# A nanobody against a carboxypeptidase regulatory-like domain

We began with a 124-residue nanobody that lay across the strands and neighbouring loops of its target, using all three CDRs and part of its framework. The target came from a carboxypeptidase regulatory-like domain-containing protein of an Actinomycetes bacterium. Nothing was measured experimentally: structures and binding effects alike were computed.

Target sequence: MTKLVGRVTVHGGEKVAETAVVELHNSVGDVVDQVQVDADGRYTYHLAPGSWSLNIWDAHGHRGKAEVELAEGDEKSCDIDLKEPEGGH

Starting binder: EVQLVESGGGLVQPGGSLRLSCAASGRISNVLTMGWYRQAPGKGRELVAGIIVSNGGTGYADSVKGRFTISRDNAKNTLYLQMNSLRPEDTAVYYCAFLAWEGPNSPLNTKDYWGQGTLVTVSS

This is the structural model for those sequences.
């Protein structure tokens, strides 16, 4: 088993992404789980070794993504700063 | 060619209320958030309110908390913004926007859908 933790922020780390949802995808792209970050913007997953992808967004239209490789017994931190919406006026 | 269309804007006195609506002209797959933004004349675009489709979680700009309420209907095709206790500083063009992931199993690419805007003027 491995452990993946992290913190989700906006504006270059200035603010916690208060409402962010972290969506976990396996190596073939299937959604495995979805969690909302805690009050400090933190999330935790306990995972099998392998390749995992994260898809993150909040209620304000900020979005981000990450990919991580986990070996047996790993404990990794993956902090993600979300980007603002593109396009529009 | 899916487009978002806002409606419900207009002229209202301070303290008044308006209800904005936003509908998509067709289907949009994998919508993650729906939100309202506004842009006052000569100013930058700012977030007003948003809602996460999967869990219903909402977020509001501090300037509108307690006065504005975002919601969506049971069909999940229409987004609303109830604006109460309106103030002159709420005057702006209001835009709806949807965030979606491209493709059914492609979580790494995003697409933003925007409306053309509806004008709200709060003036005595």
């Amino acid at each position: 088993m491995t452990k993946l933790v992290g913190r989700v922020t906006v504006h270059g780390g200035e603010k916690v992404a208060e409402t962010a949802v972290v969506e976990l995808h396996n190596s073939v792209g299937d959604v495995v789980d979805q969690v909302q970050v805690d009050a400090d913007g933190r999330y935790t997953y306990h995972l099998a070794p392998g390749s995992w992808s994260l898809n993150i967004w909040d209620a304000h239209g900020h979005r981000g993504k990450a990919e991580v490789e986990l070996a047996e017994g790993d404990e990794k931190s993956c902090d993600i700063d979300l980007k603002e919406p593109e396009g529009g006026h | 060619e899916v487009q978002l269309v806002e409606s419900g804007g207009g002229l209202v006195q301070p303290g008044g209320s308006l209800r904005l609506s936003c509908a998509a002209s067709g289907r949009i797959s994998n919508v993650l958030t729906m939100g309202w933004y506004r842009q006052a004349p000569g100013k930058g675009r700012e977030l007003v309110a948003g809602i996460i489709v999967s869990n219903g979680g909402t977020g509001y700009a501090d300037s509108v908390k307690g006065r504005f309420t975002i919601s969506r209907d049971n069909a999940k095709n229409t987004l609303y913004l109830q604006m109460n206790s309106l103030r002159p500083e709420d005057t702006a063009v209001y835009y709806c926007a949807f965030l979606a992931w491209e493709g059914p199993n492609s979580p790494l690419n995003t697409k933003d859908y925007w409306g053309q805007g509806t004008l709200v003027t709060v003036s005595s």

Numbering ran sequentially along each chain, with no antibody scheme. The binder's L32, I52 and W101 gathered around target W57, while its D112 formed a salt bridge with target R63. Its framework met target H60 and the stretch from P85 to G88. Each trial was compared with the best design so far, the incumbent.

## 1. E102→L

Binder E102, in CDR3, had no lasting contact with the target. Introducing E102→L raised the predicted affinity, and the change stayed. The leucine found no stable partner either, and binder L108 lost a backbone hydrogen bond to target K65, so the contacts left this gain unexplained.

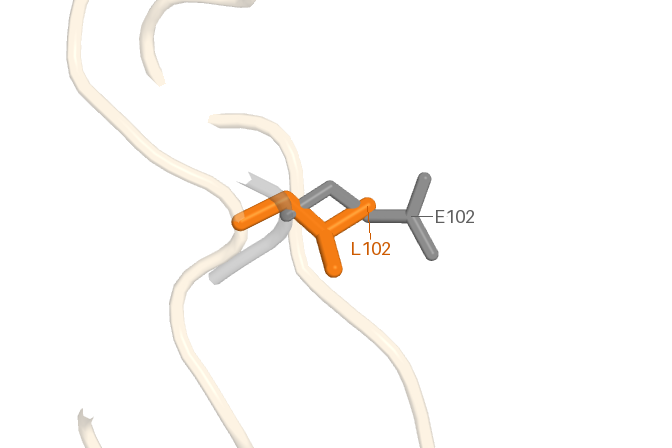
E102→L, old side chain gray and new orange, with no target residue (blue in other close-ups) near enough to draw. Each close-up shows one of several predicted models, with close polar atoms joined by dashes; a bond that most other predictions lack is treated as absent in the text.

## 2. L108→I

Further along CDR3, L108 rested against target N55 and K65. With L108→I, the binder's modelled hold was essentially unchanged, and the incumbent stood. Isoleucine lost those contacts, but binder N109 gained a hydrogen bond to target K65, perhaps compensating.

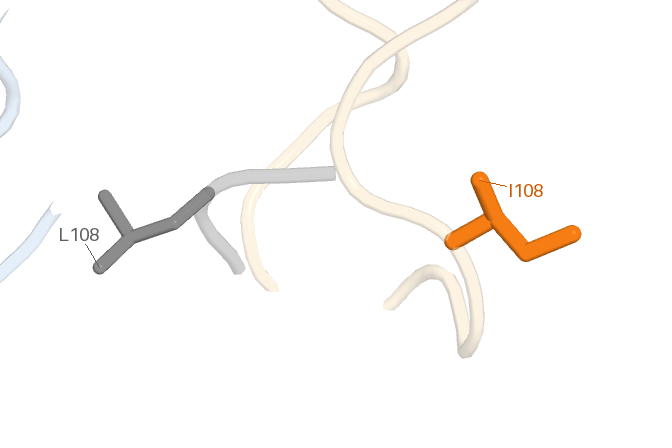
L108→I, with the old binder overlaid on the new pose and no target residue nearby.

## 3. I51→L

In CDR2, I51 shared a backbone-to-backbone hydrogen bond with target A59. The I51→L change decreased the computed affinity and was dropped. Leucine only grazed A59, suggesting that its different branching disturbed the local backbone.

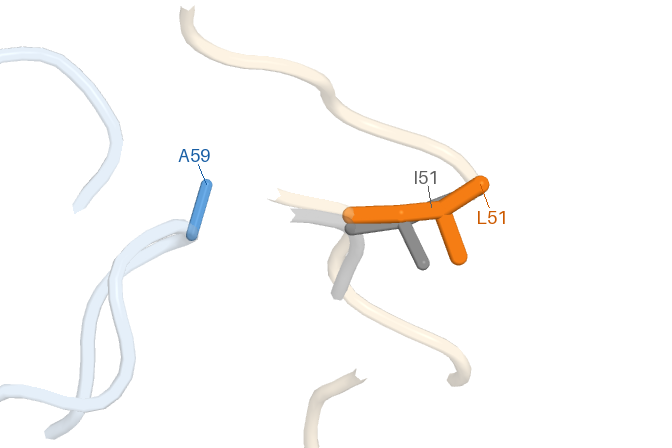
I51→L beside target A59.

## 4. D112→Y

Besides pairing with target R63, D112 in CDR3 touched target P85 and hydrogen-bonded to the backbone of E86. Under D112→Y, predicted affinity went down sharply, so aspartate remained. The variant could not be placed reliably, though losing the charge pair was a plausible cause.

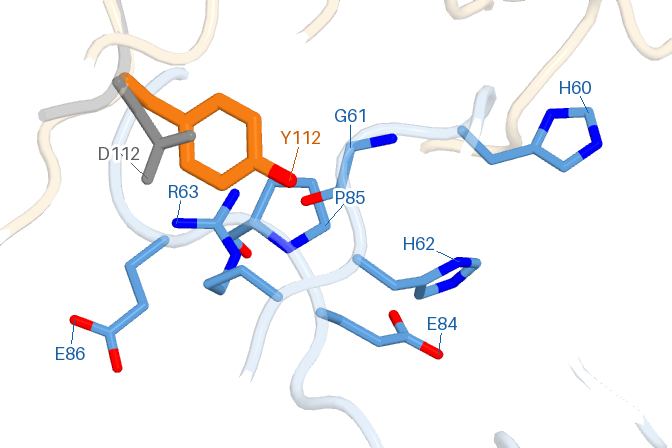
D112→Y overlaid on the earlier pose, near target R63, P85 and E86.

## 5. S54→D

Binder S54, in CDR2, hydrogen-bonded to target Q34. In the predictions, S54→D appeared to boost binding, and it joined the incumbent. Aspartate kept that bond but sat near the like charge of target E23, and binder W101 lost contact with target H25. A stronger hydrogen bond from the charged acceptor may have outweighed these costs.

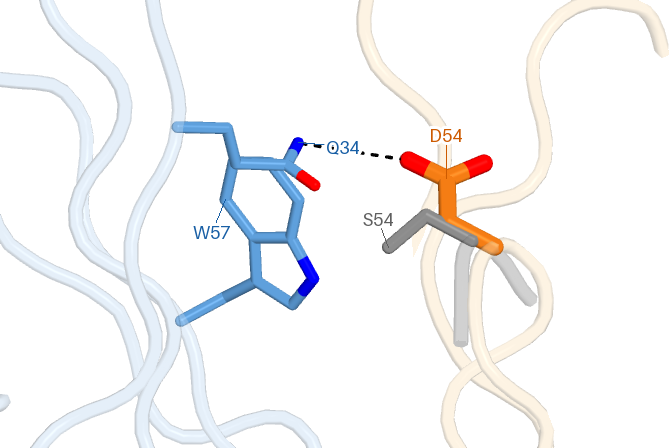
S54→D with target Q34 and W57.

## 6. I52→E

I52, also in CDR2, nestled among target T19, V21, D58 and A59. The prediction for I52→E was a large loss, and isoleucine stayed. No trustworthy pose emerged; burying a carboxylate on a partly nonpolar patch beside target D58 was probably costly.

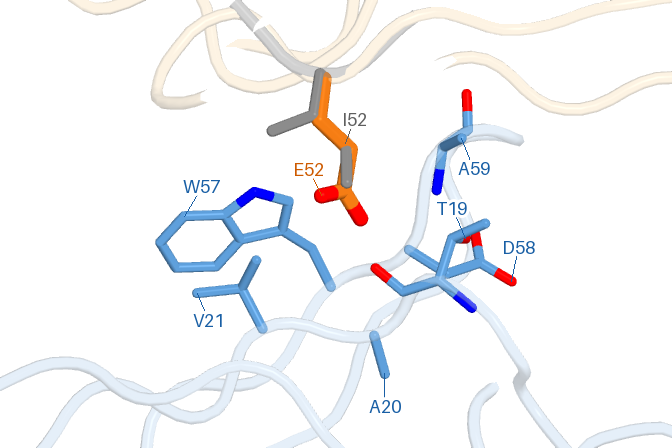
I52→E overlaid on the earlier pose, among target T19, V21, D58 and A59.

## 7. L32→V and G57→I

L32 in CDR1 leaned on target W57, while G57 in CDR2 just brushed target A59. Introducing L32→V and G57→I raised the expected affinity, and both were carried forward.

Valine kept the tryptophan contact, and isoleucine reached target T19. Binder Y37 and W101 gained contacts with target P85 and H25 respectively, although hydrogen bonds to target A59 and H60 disappeared. Added packing probably helped, but this trial alone could not divide the credit.

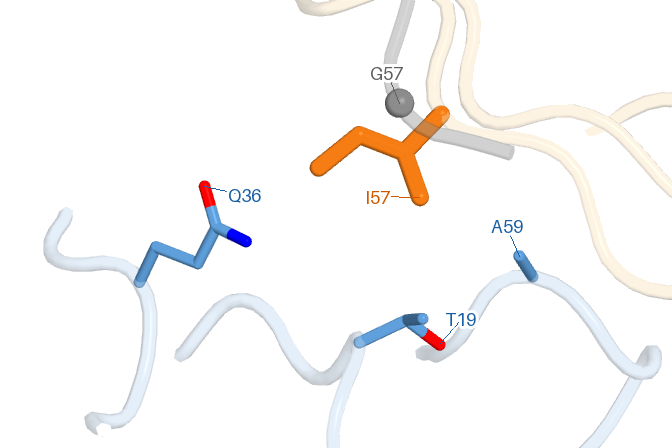
G57→I with target T19, Q36 and A59.

## 8. I57→G

Next, binder I57, which lay against target T19, reverted to glycine while V32 remained. With I57→G, the modelled hold loosened greatly, so the incumbent kept isoleucine. Glycine lost T19, and the returning hydrogen bonds to target A59 and H60 evidently did not compensate. This pointed to isoleucine as the likely source of the preceding gain.

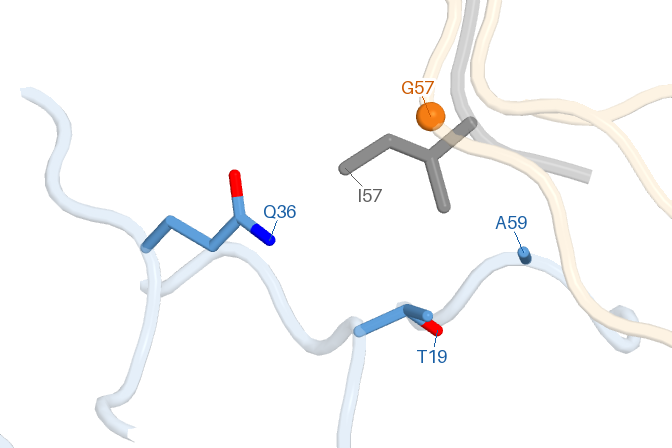
I57→G with target T19, Q36 and A59.

## 9. T33→L and W101→R

T33 in CDR1 touched target W57, and W101 in CDR3 touched target H25 and V31. Together, T33→L and W101→R increased the predicted affinity, giving a new incumbent.

Leucine spanned target W57 and G61. Arginine kept V31 and formed a salt bridge with target E23, while binder P107 picked up H25. Fuller packing, charge pairing or both could have been responsible.

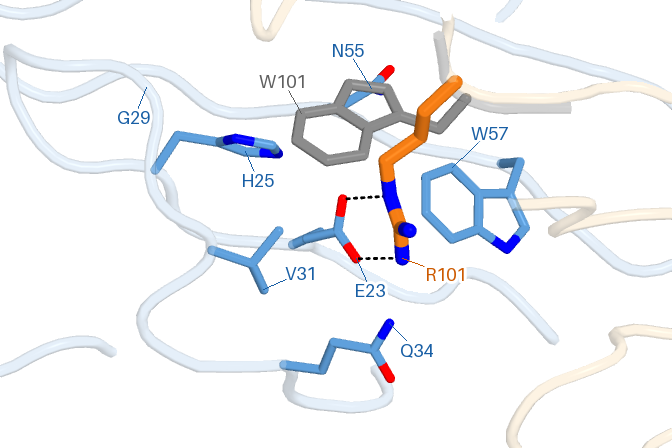
W101→R with target residues including E23, H25 and V31.

## 10. P107→A

P107, in CDR3, now lay against target H25 and G29. Under P107→A, computed affinity held steady, and proline stayed. Alanine still reached H25, suggesting that the ring and its G29 contact added little.

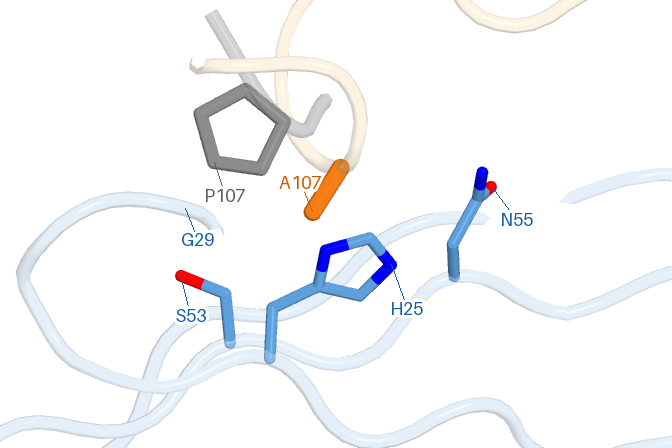
P107→A with target H25, G29, S53 and N55.

## 11. L99→Y

Binder L99, in CDR3, rested on target R63. In the predictions, L99→Y appeared neutral and was not adopted. Tyrosine touched both R63 and target W57, so there seemed to be room for a ring but little reward.

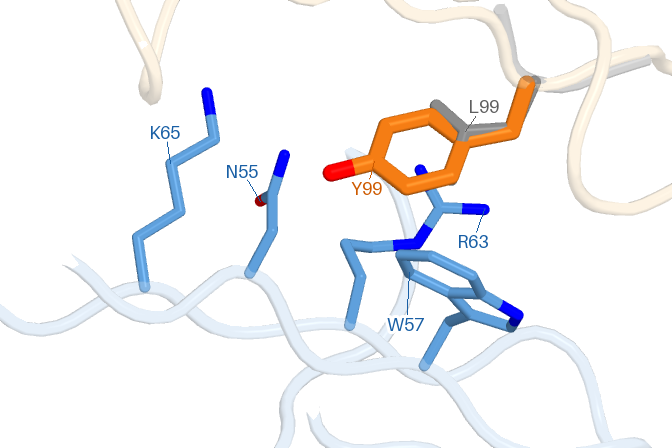
L99→Y with target N55, W57, R63 and K65.

## 12. G50→R

The backbone of G50, in CDR2, hydrogen-bonded to that of target A59. The computed verdict on G50→R was a heavy loss, and glycine remained. The variant had no dependable pose; a long side chain probably could not fit where the backbones approached so closely.

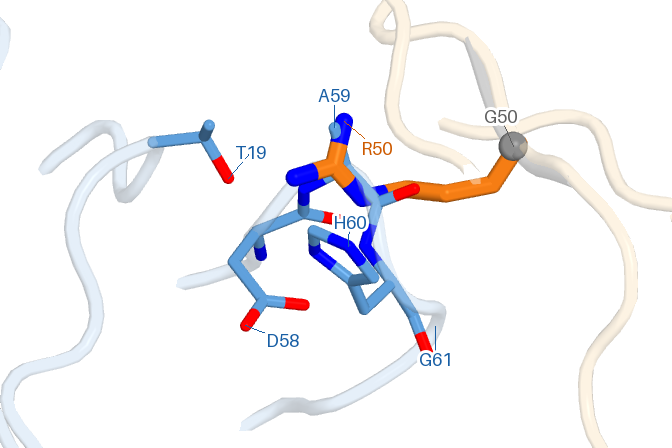
G50→R overlaid on the earlier pose, near target D58, A59 and H60.

## 13. D54→I and I57→H

Binder D54 hydrogen-bonded to target Q34 near E23, and binder I57 met target T19. Introducing D54→I and I57→H lowered the predicted affinity, and neither was kept. The new isoleucine only skimmed Q34, as the histidine did target T19 and A59. Either weakened contact might have outweighed any relief of charge repulsion.

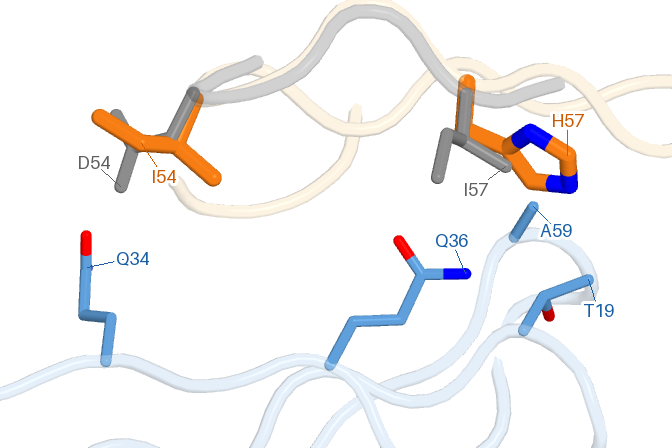
D54→I and I57→H with target T19, Q34, Q36 and A59.

## 14. G50→K and L99→E

Binder G50 bonded to the backbone of target A59, and binder L99 touched target R63. With G50→K and L99→E, the modelled hold loosened severely, and both were discarded. No reliable pose was found. Crowding at position 50 would fit the arginine result, although the glutamate may also have contributed.

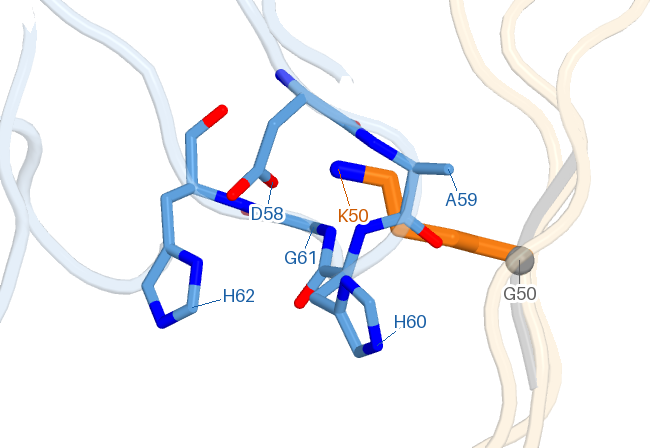
G50→K overlaid on the earlier pose, near target A59, H60 and G61.

## 15. P107→D

Binder P107 still contacted target H25 and G29. The P107→D change did not appreciably alter the expected affinity, so the incumbent stood. Aspartate made no lasting contact, while binder A100 gained a backbone hydrogen bond to target R63. Either the proline's contacts mattered little or small rearrangements offset their loss.

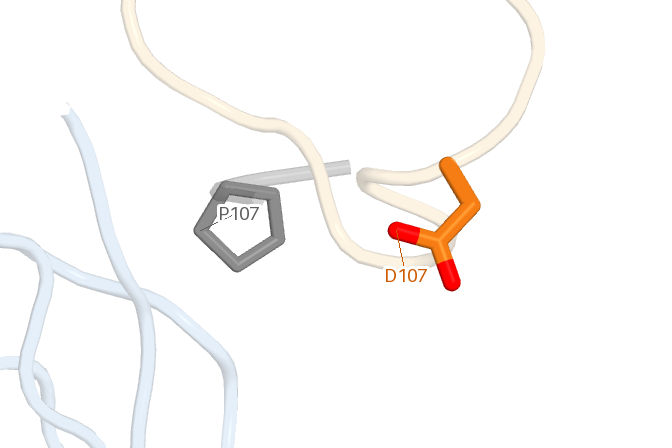
P107→D, with the old binder overlaid on the new pose and no target residue nearby.

## 16. G50→H and P107→K

This pair involved binder G50, bonded to target A59, and binder P107, against target H25 and G29. Under G50→H and P107→K, predicted affinity went down steeply, and the pair was dropped.

The binder shifted. Histidine pressed against target T19 and A59 without the backbone bond, lysine scarcely reached H25, and framework Y37 and R45 lost contacts with target P85. Since position 107 had tolerated other changes, bulk at 50 was the likelier cause.

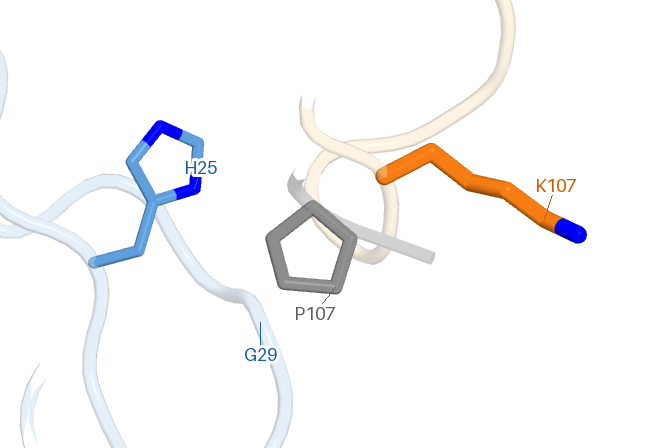
P107→K with target H25 and G29.

## 17. I57→V and N109→S

Binder I57 sat against target T19, while N109 in CDR3 only grazed target K65. In the predictions, I57→V with N109→S appeared neutral, leaving the incumbent in place. Both contacts persisted, suggesting that a smaller branched side chain sufficed at T19.

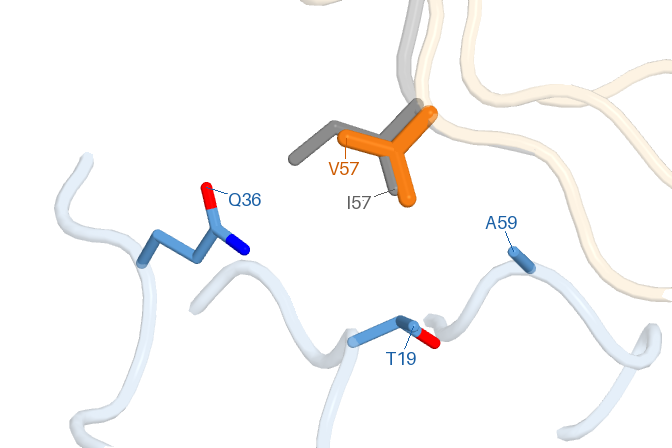
I57→V with target T19, Q36 and A59.

## 18. D112→Y

Binder D112, still paired with target R63, was changed again in this newer background. The computed verdict on D112→Y was a large loss, and aspartate stayed. This time tyrosine could be placed, lying against target R63 and P85 and hydrogen-bonding to the backbone of G61. Binder T110 also gained hydrogen bonds to R63, yet apparently none of this replaced the salt bridge.

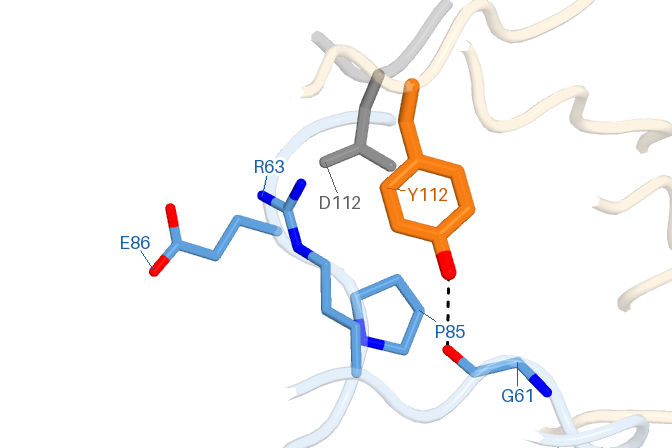
D112→Y with target G61, R63, P85 and E86.

## The resulting design and what the target wanted

The best design was the incumbent from trial 9, carrying L32→V, T33→L, S54→D, G57→I, W101→R and E102→L. It was predicted to bind far better than the start, with a confidently modelled interface.

Final binder: EVQLVESGGGLVQPGGSLRLSCAASGRISNVVLMGWYRQAPGKGRELVAGIIVDNGITGYADSVKGRFTISRDNAKNTLYLQMNSLRPEDTAVYYCAFLARLGPNSPLNTKDYWGQGTLVTVSS

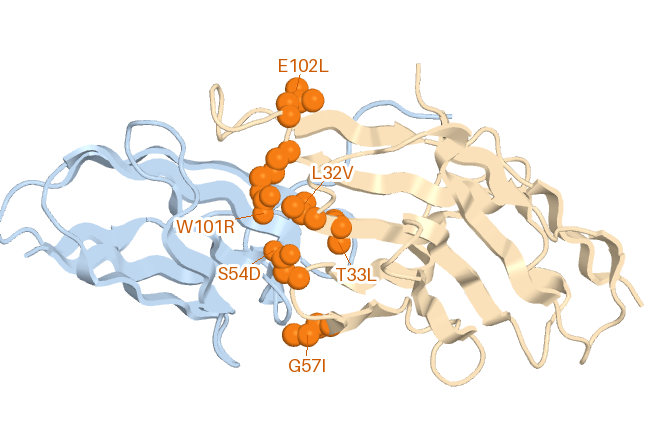
The final complex, target pale blue and binder pale orange, with side chains that differ from the start as orange spheres.

The predictions favored a close-fitting CDR2: glycine at 50 against the backbone of target A59, isoleucine at 51, a nonpolar residue at 52 on target V21 and W57, and isoleucine or valine at 57 on target T19. Among polar contacts, they favored aspartate at binder 112 for target R63 and at binder 54 for target Q34. Binder L33 and R101, meeting target W57 and E23, were supported only as a pair, and the benefit of L102 remained unexplained.

Binder positions 99, 107, 108 and 109 tolerated some variation. What the predictions warned against was bulk at 50, a negative charge at 52, removing the side chain at 57, and trading the salt bridge at 112 for aromatic packing.